# Substitutions in a minibinder against cerato-platanin

The target was cerato-platanin from Fomitopsidaceae.

Target sequence: MRVSVLSSLTALAMSTLVFAQITPPIYDEVSFSSKYTDTNASVDTLTCGDQLAAEGYATVGAIPGNIAGFANITSADSSLCGKCYVLEYAGAFLTVRVVDTAGDGFVVTKGAYETLTGNQTPIPPSVDARVLEGPTSC

Starting minibinder: QISLRFKRRYLRAFKKNPREIKRFASRKTLRKLRRAYRRLKKNPKSDKRFKRLYRLMRKFRKSKGLTPENSPLAQALDSLAQ

Here is the predicted structure of the unmutated complex.
Amino acid sequence: MRVSVLSSLTALAMSTLVFAQITPPIYDEVSFSSKYTDTNASVDTLTCGDQLAAEGYATVGAIPGNIAGFANITSADSSLCGKCYVLEYAGAFLTVRVVDTAGDGFVVTKGAYETLTGNQTPIPPSVDARVLEGPTSC
Amino acid sequence: QISLRFKRRYLRAFKKNPREIKRFASRKTLRKLRRAYRRLKKNPKSDKRFKRLYRLMRKFRKSKGLTPENSPLAQALDSLAQ
Repeated sequence: MRVSVLSSLTALAMSTLVFAQITPPIYDEVSFSSKYTDTNASVDTLTCGDQLAAEGYATVGAIPGNIAGFANITSADSSLCGKCYVLEYAGAFLTVRVVDTAGDGFVVTKGAYETLTGNQTPIPPSVDARVLEGPTSC
Repeated sequence: QISLRFKRRYLRAFKKNPREIKRFASRKTLRKLRRAYRRLKKNPKSDKRFKRLYRLMRKFRKSKGLTPENSPLAQALDSLAQ
């Protein structure tokens, strides 16, 4: 009784497909809004407002760091409220604290957007930034 | 602030993937990359030193068309994203 060697070769060929893994980088849209420029606005205008008030922040301007809206914040009790993300675009870096919902991706202040995109003209209405890290504690 | 963990993983990925840099970088680019690597290794908490190495690597990768689909170096560096 002879066992075919061909059965062993086909098994090896099938197992090589299991080892090919690609972990693509994460990108998301970043855009700018004037919503966060009113530093005297109450945090109650933000989706995360109750959590921010509980942390002692009464106004938008009192919140530390570069604040942003983020589409994955869908409710006031989101675990993402107050978390930080590190964004990279074209070699520039921006860390944001997410405090509000958004329609898509991240929505930041004009100043933060300019940090990420540079002072090029014309300024693009949005960019796809690499999400290097997040959510993390700030 | 970019975490120390991410910067250390980046350093390790750079160290483990030397072939494409040695093969394709100009002598000037190779010296810049190695210096930036050594400076970050000496002070791994430094965002400034990390950003320098990252930008040099980005420029090198772009100039040689290195993408995750065609380059083990690019794949290793890009897979560090959370």

Every structure and binding outcome described here was predicted by computation, and none was measured.

## Round 1: Ile2Val

Ile2Val, in the binder's N-terminal loop, was predicted to be tolerated, with no clear change. Isoleucine had rested against target Phe93, whereas the shorter valine lay against target Val86, Leu132 and Glu133. One set of packing contacts apparently made up for the other. The starting design remained the current lead.

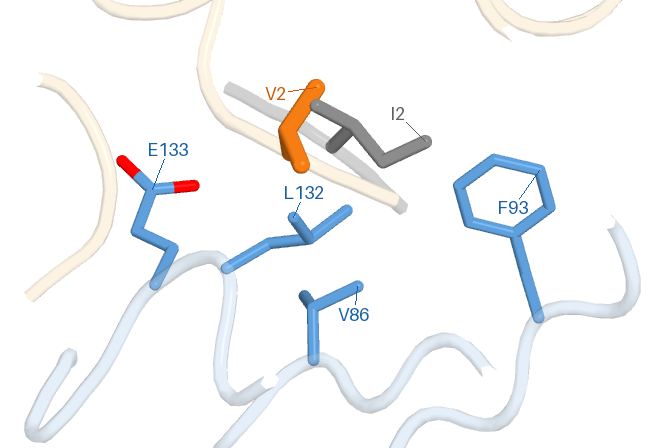
Ile2Val, with the old side chain in gray, the new one in orange and target Val86, Phe93, Leu132 and Glu133 in blue. In every panel, a dashed line is a polar contact in that particular model; a bond that most other predictions lack is treated as absent in the text.

## Round 2: Ala81Gln

Ala81Gln, in the C-terminal loop, was about level with the current lead by the score. Alanine had only grazed the target. The longer glutamine reached target Ile26 and hydrogen-bonded to the backbone of target Val131, while the backbone of binder Leu80 gained a bond to target Arg130. These additions brought no predicted benefit, and the substitution was not kept.

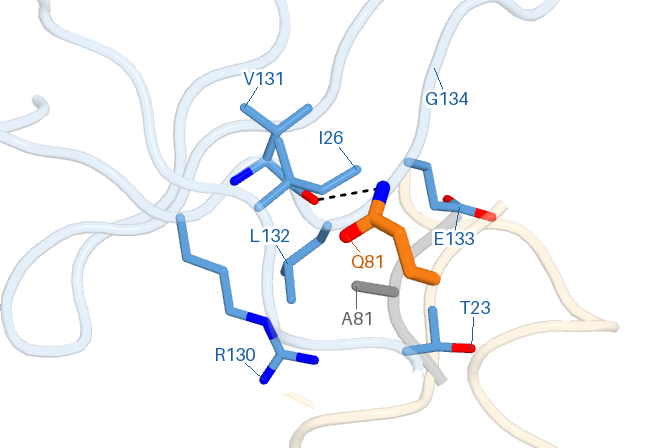
Ala81Gln among target residues including Ile26, Arg130 and Val131.

## Round 3: Lys51Glu and Arg55Glu

Lys51Glu and Arg55Glu, both in helix 4, were together predicted to be severely damaging. Binder Lys51 had lain against target Phe93, and binder Arg55 had touched target Gly91 and hydrogen-bonded to its backbone. The variant could not be placed reliably on the target. Glutamate is shorter and cannot replace arginine as a hydrogen-bond donor, and the new negative charges may have repelled target Glu88. Neither substitution was tested alone.

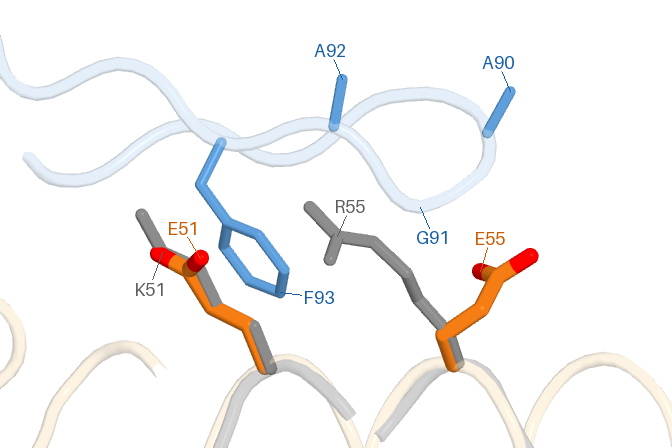
Lys51Glu and Arg55Glu with target Ala90, Gly91, Ala92 and Phe93.

## Round 4: Leu77Ala

By the score, Leu77Ala in helix 5 was inferior to the current lead. Both residues made the same backbone hydrogen bond to target Arg130, so the contacts did not explain the loss. The leucine side chain may have helped to support the binder's own fold.

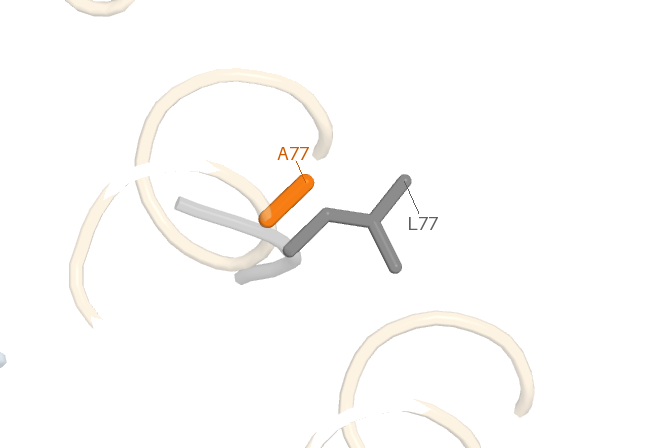
Leu77Ala, with no target residue near enough to be drawn.

## Round 5: Tyr54Phe

Tyr54Phe, in helix 4, was predicted to be damaging. The tyrosine had hydrogen-bonded to target Glu88 and Arg130 while packing against target Glu88, Phe93 and Leu132. Phenylalanine, which lacks only the hydroxyl, stayed against Glu88 and Phe93 but lost both bonds and the Leu132 contact. This partly charged patch seemed to favor a ring with a polar tip.

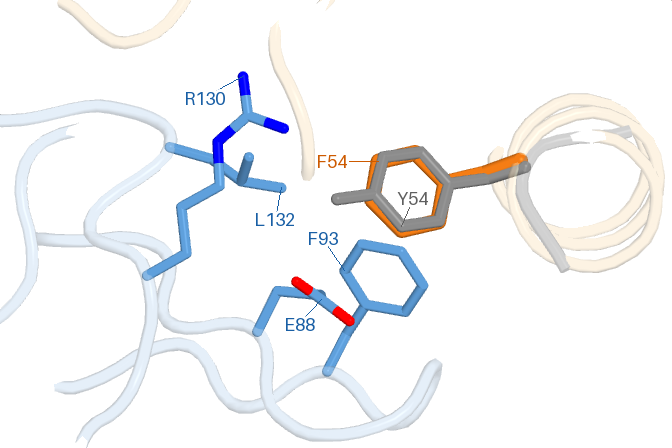
Tyr54Phe beside target Glu88, Phe93, Arg130 and Leu132.

## Round 6: Arg58Thr

Arg58Thr, one turn further along helix 4, gave a design far inferior by the score. Arginine had leaned on target Ala90, and with threonine no dependable binding arrangement emerged. The short, branched side chain probably could not span the gap. Removing a positive charge near target Glu88 may also have mattered.

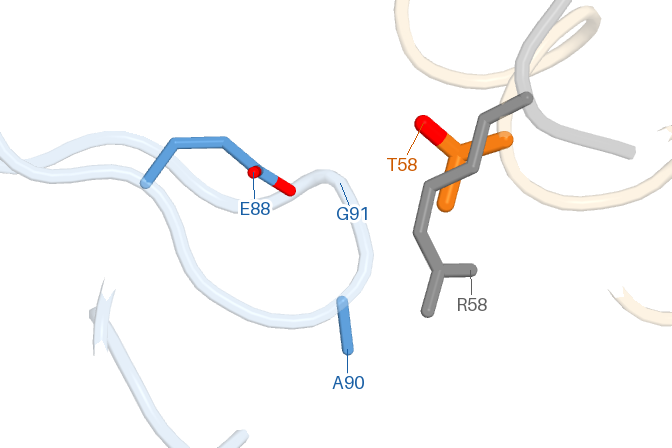
Arg58Thr with target Glu88, Ala90 and Gly91.

## Round 7: Tyr54Asp

Tyr54Asp was predicted to be highly damaging. The binder's position became too uncertain for new contacts to be assigned. Aspartate removed the ring that had covered target Phe93 and Leu132, and put an acid where tyrosine had bonded to target Glu88. Lost packing and charge repulsion could explain why it cost more than phenylalanine did.

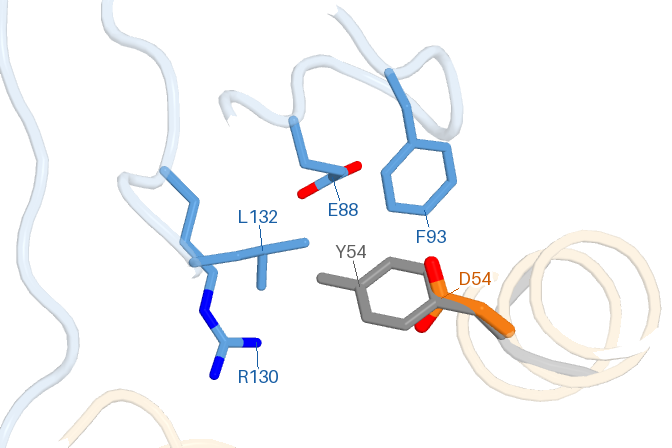
Tyr54Asp overlaid on the earlier design's pose, with target Glu88, Phe93, Arg130 and Leu132.

## Round 8: Phe6Met

Phe6Met, in helix 1, was predicted to be advantageous, and the variant became the current lead. Like phenylalanine, methionine sat against target Leu132 and Glu133. Elsewhere, binder Gln1 and Leu77 lost their backbone hydrogen bonds to target Thr95 and Arg130, respectively. Binder Phe50 left target Phe93, and binder Arg9 came near the like-charged target Arg130.

None of this accounted for the gain. Possibly the slimmer, more flexible side chain fitted this surface more easily than a rigid ring.

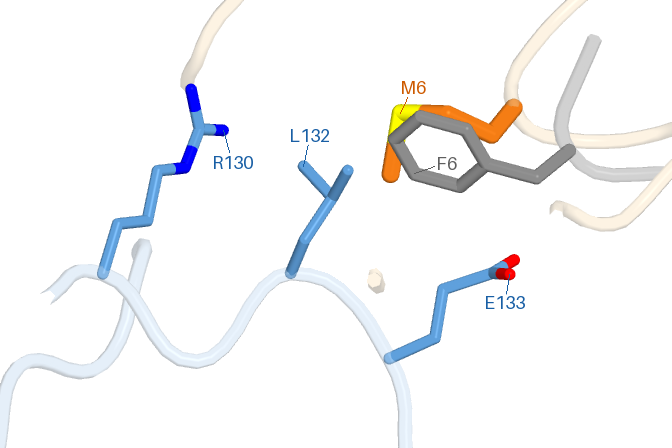
Phe6Met next to target Arg130, Leu132 and Glu133.

## Round 9: Phe50Leu, Lys51Arg, Leu77Phe and Leu80Val

The combination of Phe50Leu, Lys51Arg, Leu77Phe and Leu80Val was far inferior to the current lead by the score. Of these residues in binder helices 4 and 5, only Lys51 had made substantial contact, with target Phe93. The others had just brushed target Leu132, Arg130 and Thr23. Although each substitution preserved charge or hydrophobicity, no credible complex was obtained, and the cause could not be traced to one position.

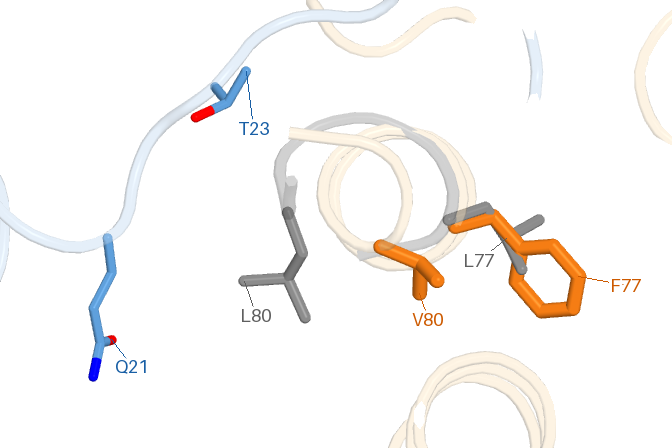
Leu77Phe and Leu80Val superimposed on the earlier design's pose, with target Gln21 and Thr23.

## Round 10: Asp78Glu and Ala81Pro

Asp78Glu in helix 5 and Ala81Pro in the following loop were predicted to be tolerated, with no gain to carry forward. Glutamate kept the contact with target Pro25 but lost the salt bridge to target Arg130. Alanine had skimmed target Thr23, and proline found no lasting partner. New hydrogen bonds to target Arg130, from binder Tyr10 and the backbone of binder Leu77, may have offset the missing salt bridge.

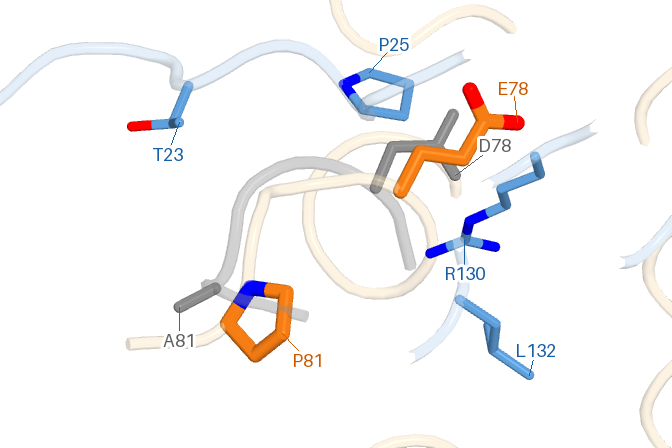
Asp78Glu and Ala81Pro with target Thr23, Pro25, Arg130 and Leu132.

## Round 11: Tyr54Glu and Arg55Glu

Pairing Tyr54Glu with Arg55Glu was predicted to be severely damaging. It removed the binder side chains that had hydrogen-bonded to target Glu88, Arg130 and Gly91, along with the ring against target Phe93, and left the binding mode unresolved. The two effects could not be separated, but as in rounds 3 and 7, acids appeared ill suited to this face of helix 4.

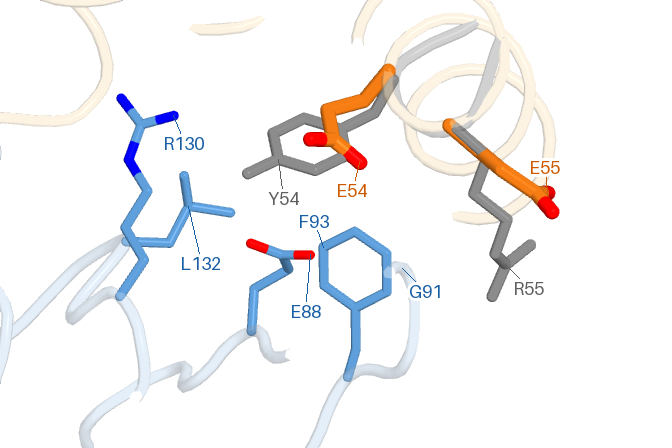
Tyr54Glu and Arg55Glu laid over the earlier design's pose, with target Glu88, Gly91, Phe93 and Arg130.

## Round 12: Lys51Glu, Leu77Val, Asp78Val and Ser79Thr

With Lys51Glu, Leu77Val, Asp78Val and Ser79Thr, the design was far inferior by the score. Binder Lys51 had met target Phe93, and binder Asp78 had touched target Pro25 and paired with target Arg130. The other two residues had made only glancing contact. The variant had no trustworthy placement. The charge changes were one possible cause, and another was the run of three β-branched residues, which tend to destabilize a helix.

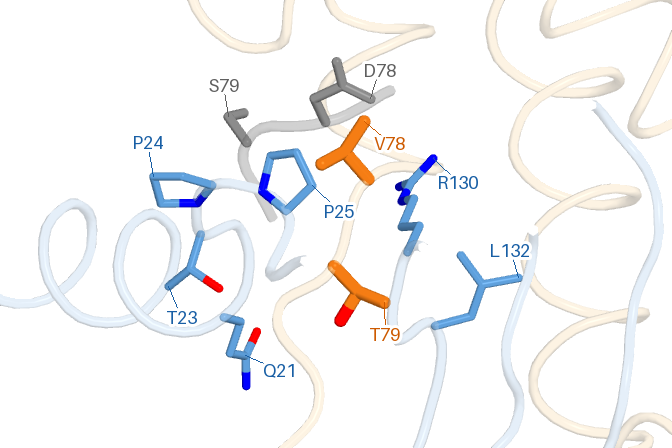
Asp78Val and Ser79Thr among target residues including Thr23, Pro25 and Arg130.

## Round 13: Asp78Leu and Gln82His

Asp78Leu with Gln82His was predicted to be strongly damaging. Leucine stayed against target Pro25 but could not form the salt bridge to target Arg130, and the binder's terminal residue had no stable contact before or after. Binder Tyr10 and the backbone of binder Leu77 gained hydrogen bonds to target Arg130.

These changes closely resembled those tolerated in round 10, so the contacts alone did not explain the drop. An acid at binder position 78 may have been useful even without a direct salt bridge, although an effect of the histidine could not be excluded.

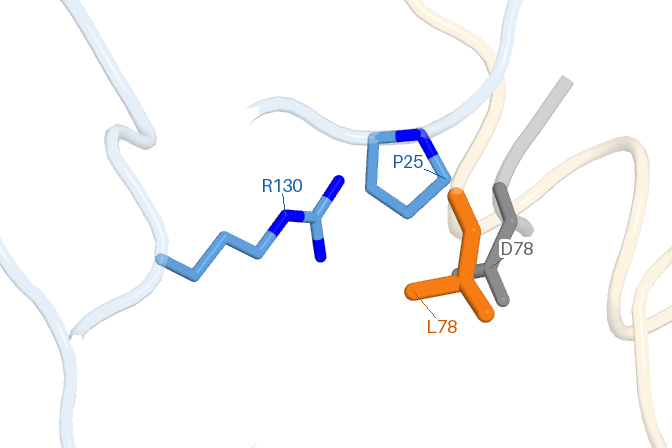
Asp78Leu beside target Pro25 and Arg130.

## Round 14: Ser79Asn and Ala81Leu

Ser79Asn and Ala81Leu made essentially no difference by the score, and the current lead stood. Both original residues had lightly touched target Thr23. Asparagine made no persistent contact and leucine only grazed target Gln21, which suggested that little had been given up or added at this edge of the interface.

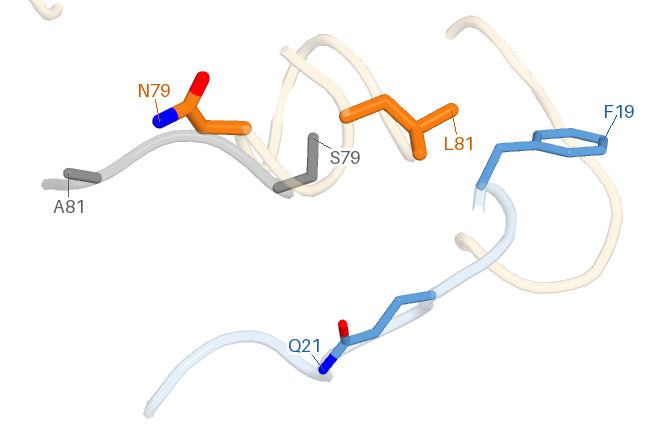
Ser79Asn and Ala81Leu with target Phe19 and Gln21, the old binder overlaid on the new pose.

## Round 15: Ile2Leu and Leu80Phe

Together, Ile2Leu and Leu80Phe were predicted to be very damaging. Binder residue 2 moved from target Phe93 to Val86, while binder residue 80 still scarcely reached target Thr23. Binder Arg9 also ceased to lie near target Arg130.

Valine had left Phe93 without penalty in round 1, but had picked up target Leu132 and Glu133 as well as Val86. Leucine may have lacked that compensation, or the bulky Phe80 may have disturbed helix 5.

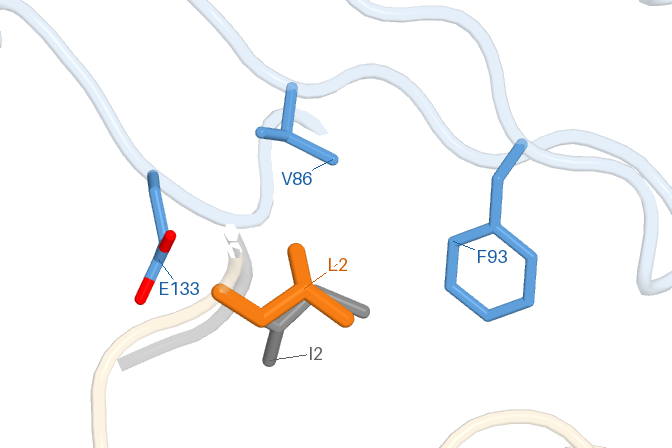
Ile2Leu with target Val86, Phe93 and Glu133.

## Round 16: Ser3Gly, Tyr54Asp, Ala81Tyr and Gln82His

The variant carrying Ser3Gly, Tyr54Asp, Ala81Tyr and Gln82His was far inferior by the score. Binder Ser3 had held target Glu133 through backbone and side-chain hydrogen bonds, and binder Tyr54 had engaged target Glu88, Phe93 and Arg130. The two C-terminal residues had made little or no contact. No well-defined complex emerged. Tyr54Asp alone had done the same in round 7 and was probably sufficient here, so little could be learned about the other three.

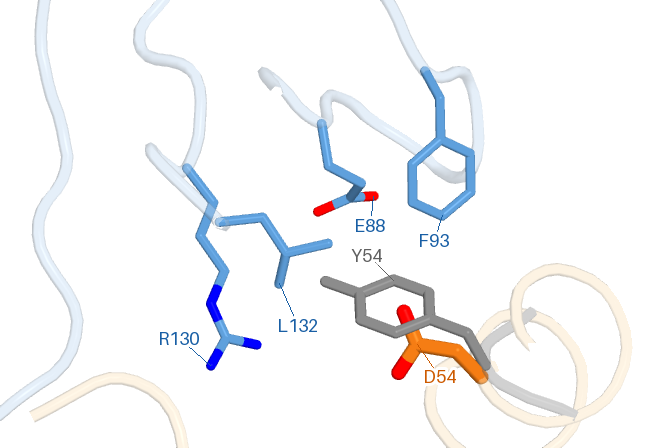
Tyr54Asp with target Glu88, Phe93, Arg130 and Leu132, the variant placed on the earlier design's pose.

## Round 17: Ile2Phe, Met6Leu, Leu80Ala and Ala81Ser

Ile2Phe, Met6Leu, Leu80Ala and Ala81Ser were jointly superior by the score, and all four entered the current lead. Binder Phe2 spanned target Val86 and Phe93, where isoleucine had reached only Phe93. Binder Leu6 kept target Glu133 but let go of Leu132, and binder Ala80 lost the faint contact with target Thr23. Binder Ser81 hydrogen-bonded to target Arg130 and to the backbone of target Leu132, against which it also packed.

Target Arg130 gained further hydrogen bonds from binder Tyr10 and the backbones of binder Leu77 and Asp78. It lost its salt bridge to Asp78 and its proximity to binder Arg9, and binder Arg55 stopped packing against target Gly91. The broader ring at position 2 and the new hydroxyl at 81 were plausible contributors, but neither was isolated.

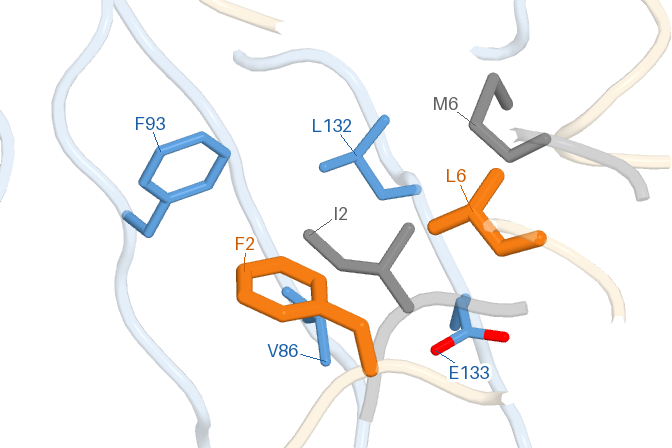
Ile2Phe and Met6Leu alongside target Val86, Phe93, Leu132 and Glu133.

## Round 18: Ser3Arg, Tyr10Asp, Pro68Thr and Gln75Val

The set of Ser3Arg, Tyr10Asp, Pro68Thr and Gln75Val was predicted to be severely damaging. Binder Ser3 and Tyr10 had hydrogen-bonded to target Glu133 and Arg130, respectively, whereas binder Pro68 and Gln75 had only skirted the target around Ile22. The variant's placement was unreliable. A bulky arginine may have disrupted the close approach to Glu133, though any of the four could have contributed.

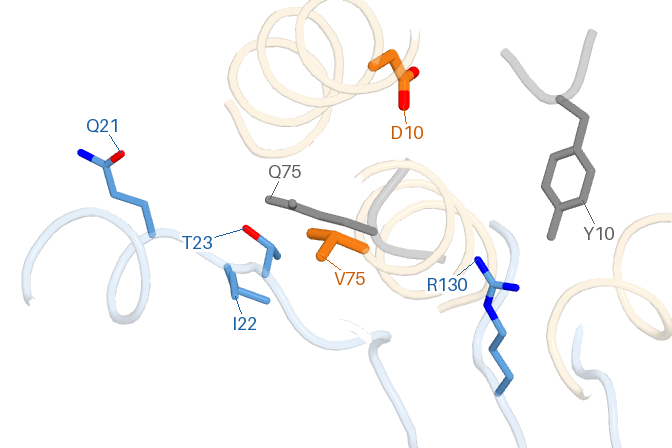
Tyr10Asp and Gln75Val overlaid on the earlier design's pose, with target Gln21, Ile22, Thr23 and Arg130.

## Round 19: Arg9Tyr and Met57Leu

Arg9Tyr in helix 1 and Met57Leu in helix 4 were predicted to be advantageous as a pair, and both were kept. Neither position had steady target contact before or after. Elsewhere, binder Ser79 gained a hydrogen bond to the backbone of target Thr23. Target Arg130 lost its bonds to binder Tyr10 and Tyr54, but was also no longer close to the like-charged binder Arg61. The benefit was probably indirect, perhaps through altered helix packing or reduced repulsion.

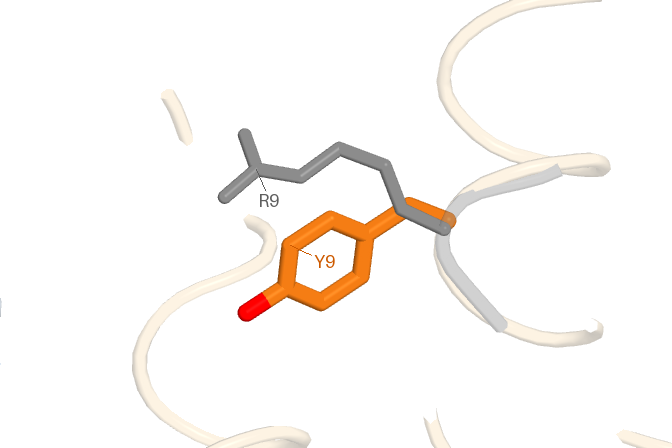
Arg9Tyr, with no target residue close enough to appear.

## The final design

The design from round 19 was the best overall, far superior to the start by the score and with a confidently predicted interface. It carried Ile2Phe, Phe6Leu (by way of methionine), Arg9Tyr, Met57Leu, Leu80Ala and Ala81Ser.

Final sequence: QFSLRLKRYYLRAFKKNPREIKRFASRKTLRKLRRAYRRLKKNPKSDKRFKRLYRLLRKFRKSKGLTPENSPLAQALDSASQ

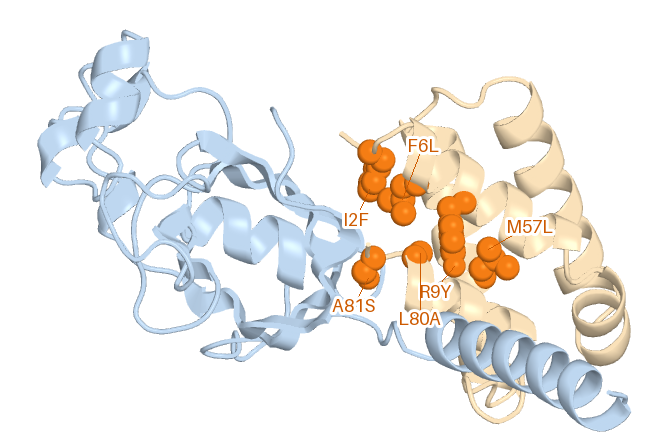
The whole final complex, with the target in pale blue, the binder in pale orange and the side chains that differ from the start as orange spheres.

## What the predictions favored against cerato-platanin

The predictions favored a tyrosine flanked by long, basic side chains on binder helix 4. In the final design, binder Tyr54 hydrogen-bonded to target Glu88 and lay against target Phe93 and Leu132. Binder Lys51 and Arg55 also met Phe93, with Arg55 bonding to the backbone of target Gly91. Binder Arg58 rested on target Ala90 and formed a salt bridge with target Glu88.

Near the binder's N-terminus, the preferred combination had an aromatic ring at position 2 across target Val86 and Phe93, and a serine at 3 bonded to target Glu133. At binder position 6, methionine was favored over phenylalanine, and leucine served in the best design. At the other end, the backbones of binder Leu77 and Asp78 and the small, polar Ser81 engaged target Arg130, while binder Ser79 bonded to target Thr23. Either acid appeared acceptable at binder position 78, beside target Pro25.

The clearest things to avoid in the binder were removing the hydroxyl or ring of Tyr54, shortening Arg58 or Leu77, and placing acids on the contact face of helix 4. Hydrophobic replacements for Asp78 were also disfavored, although they were only tested alongside other substitutions.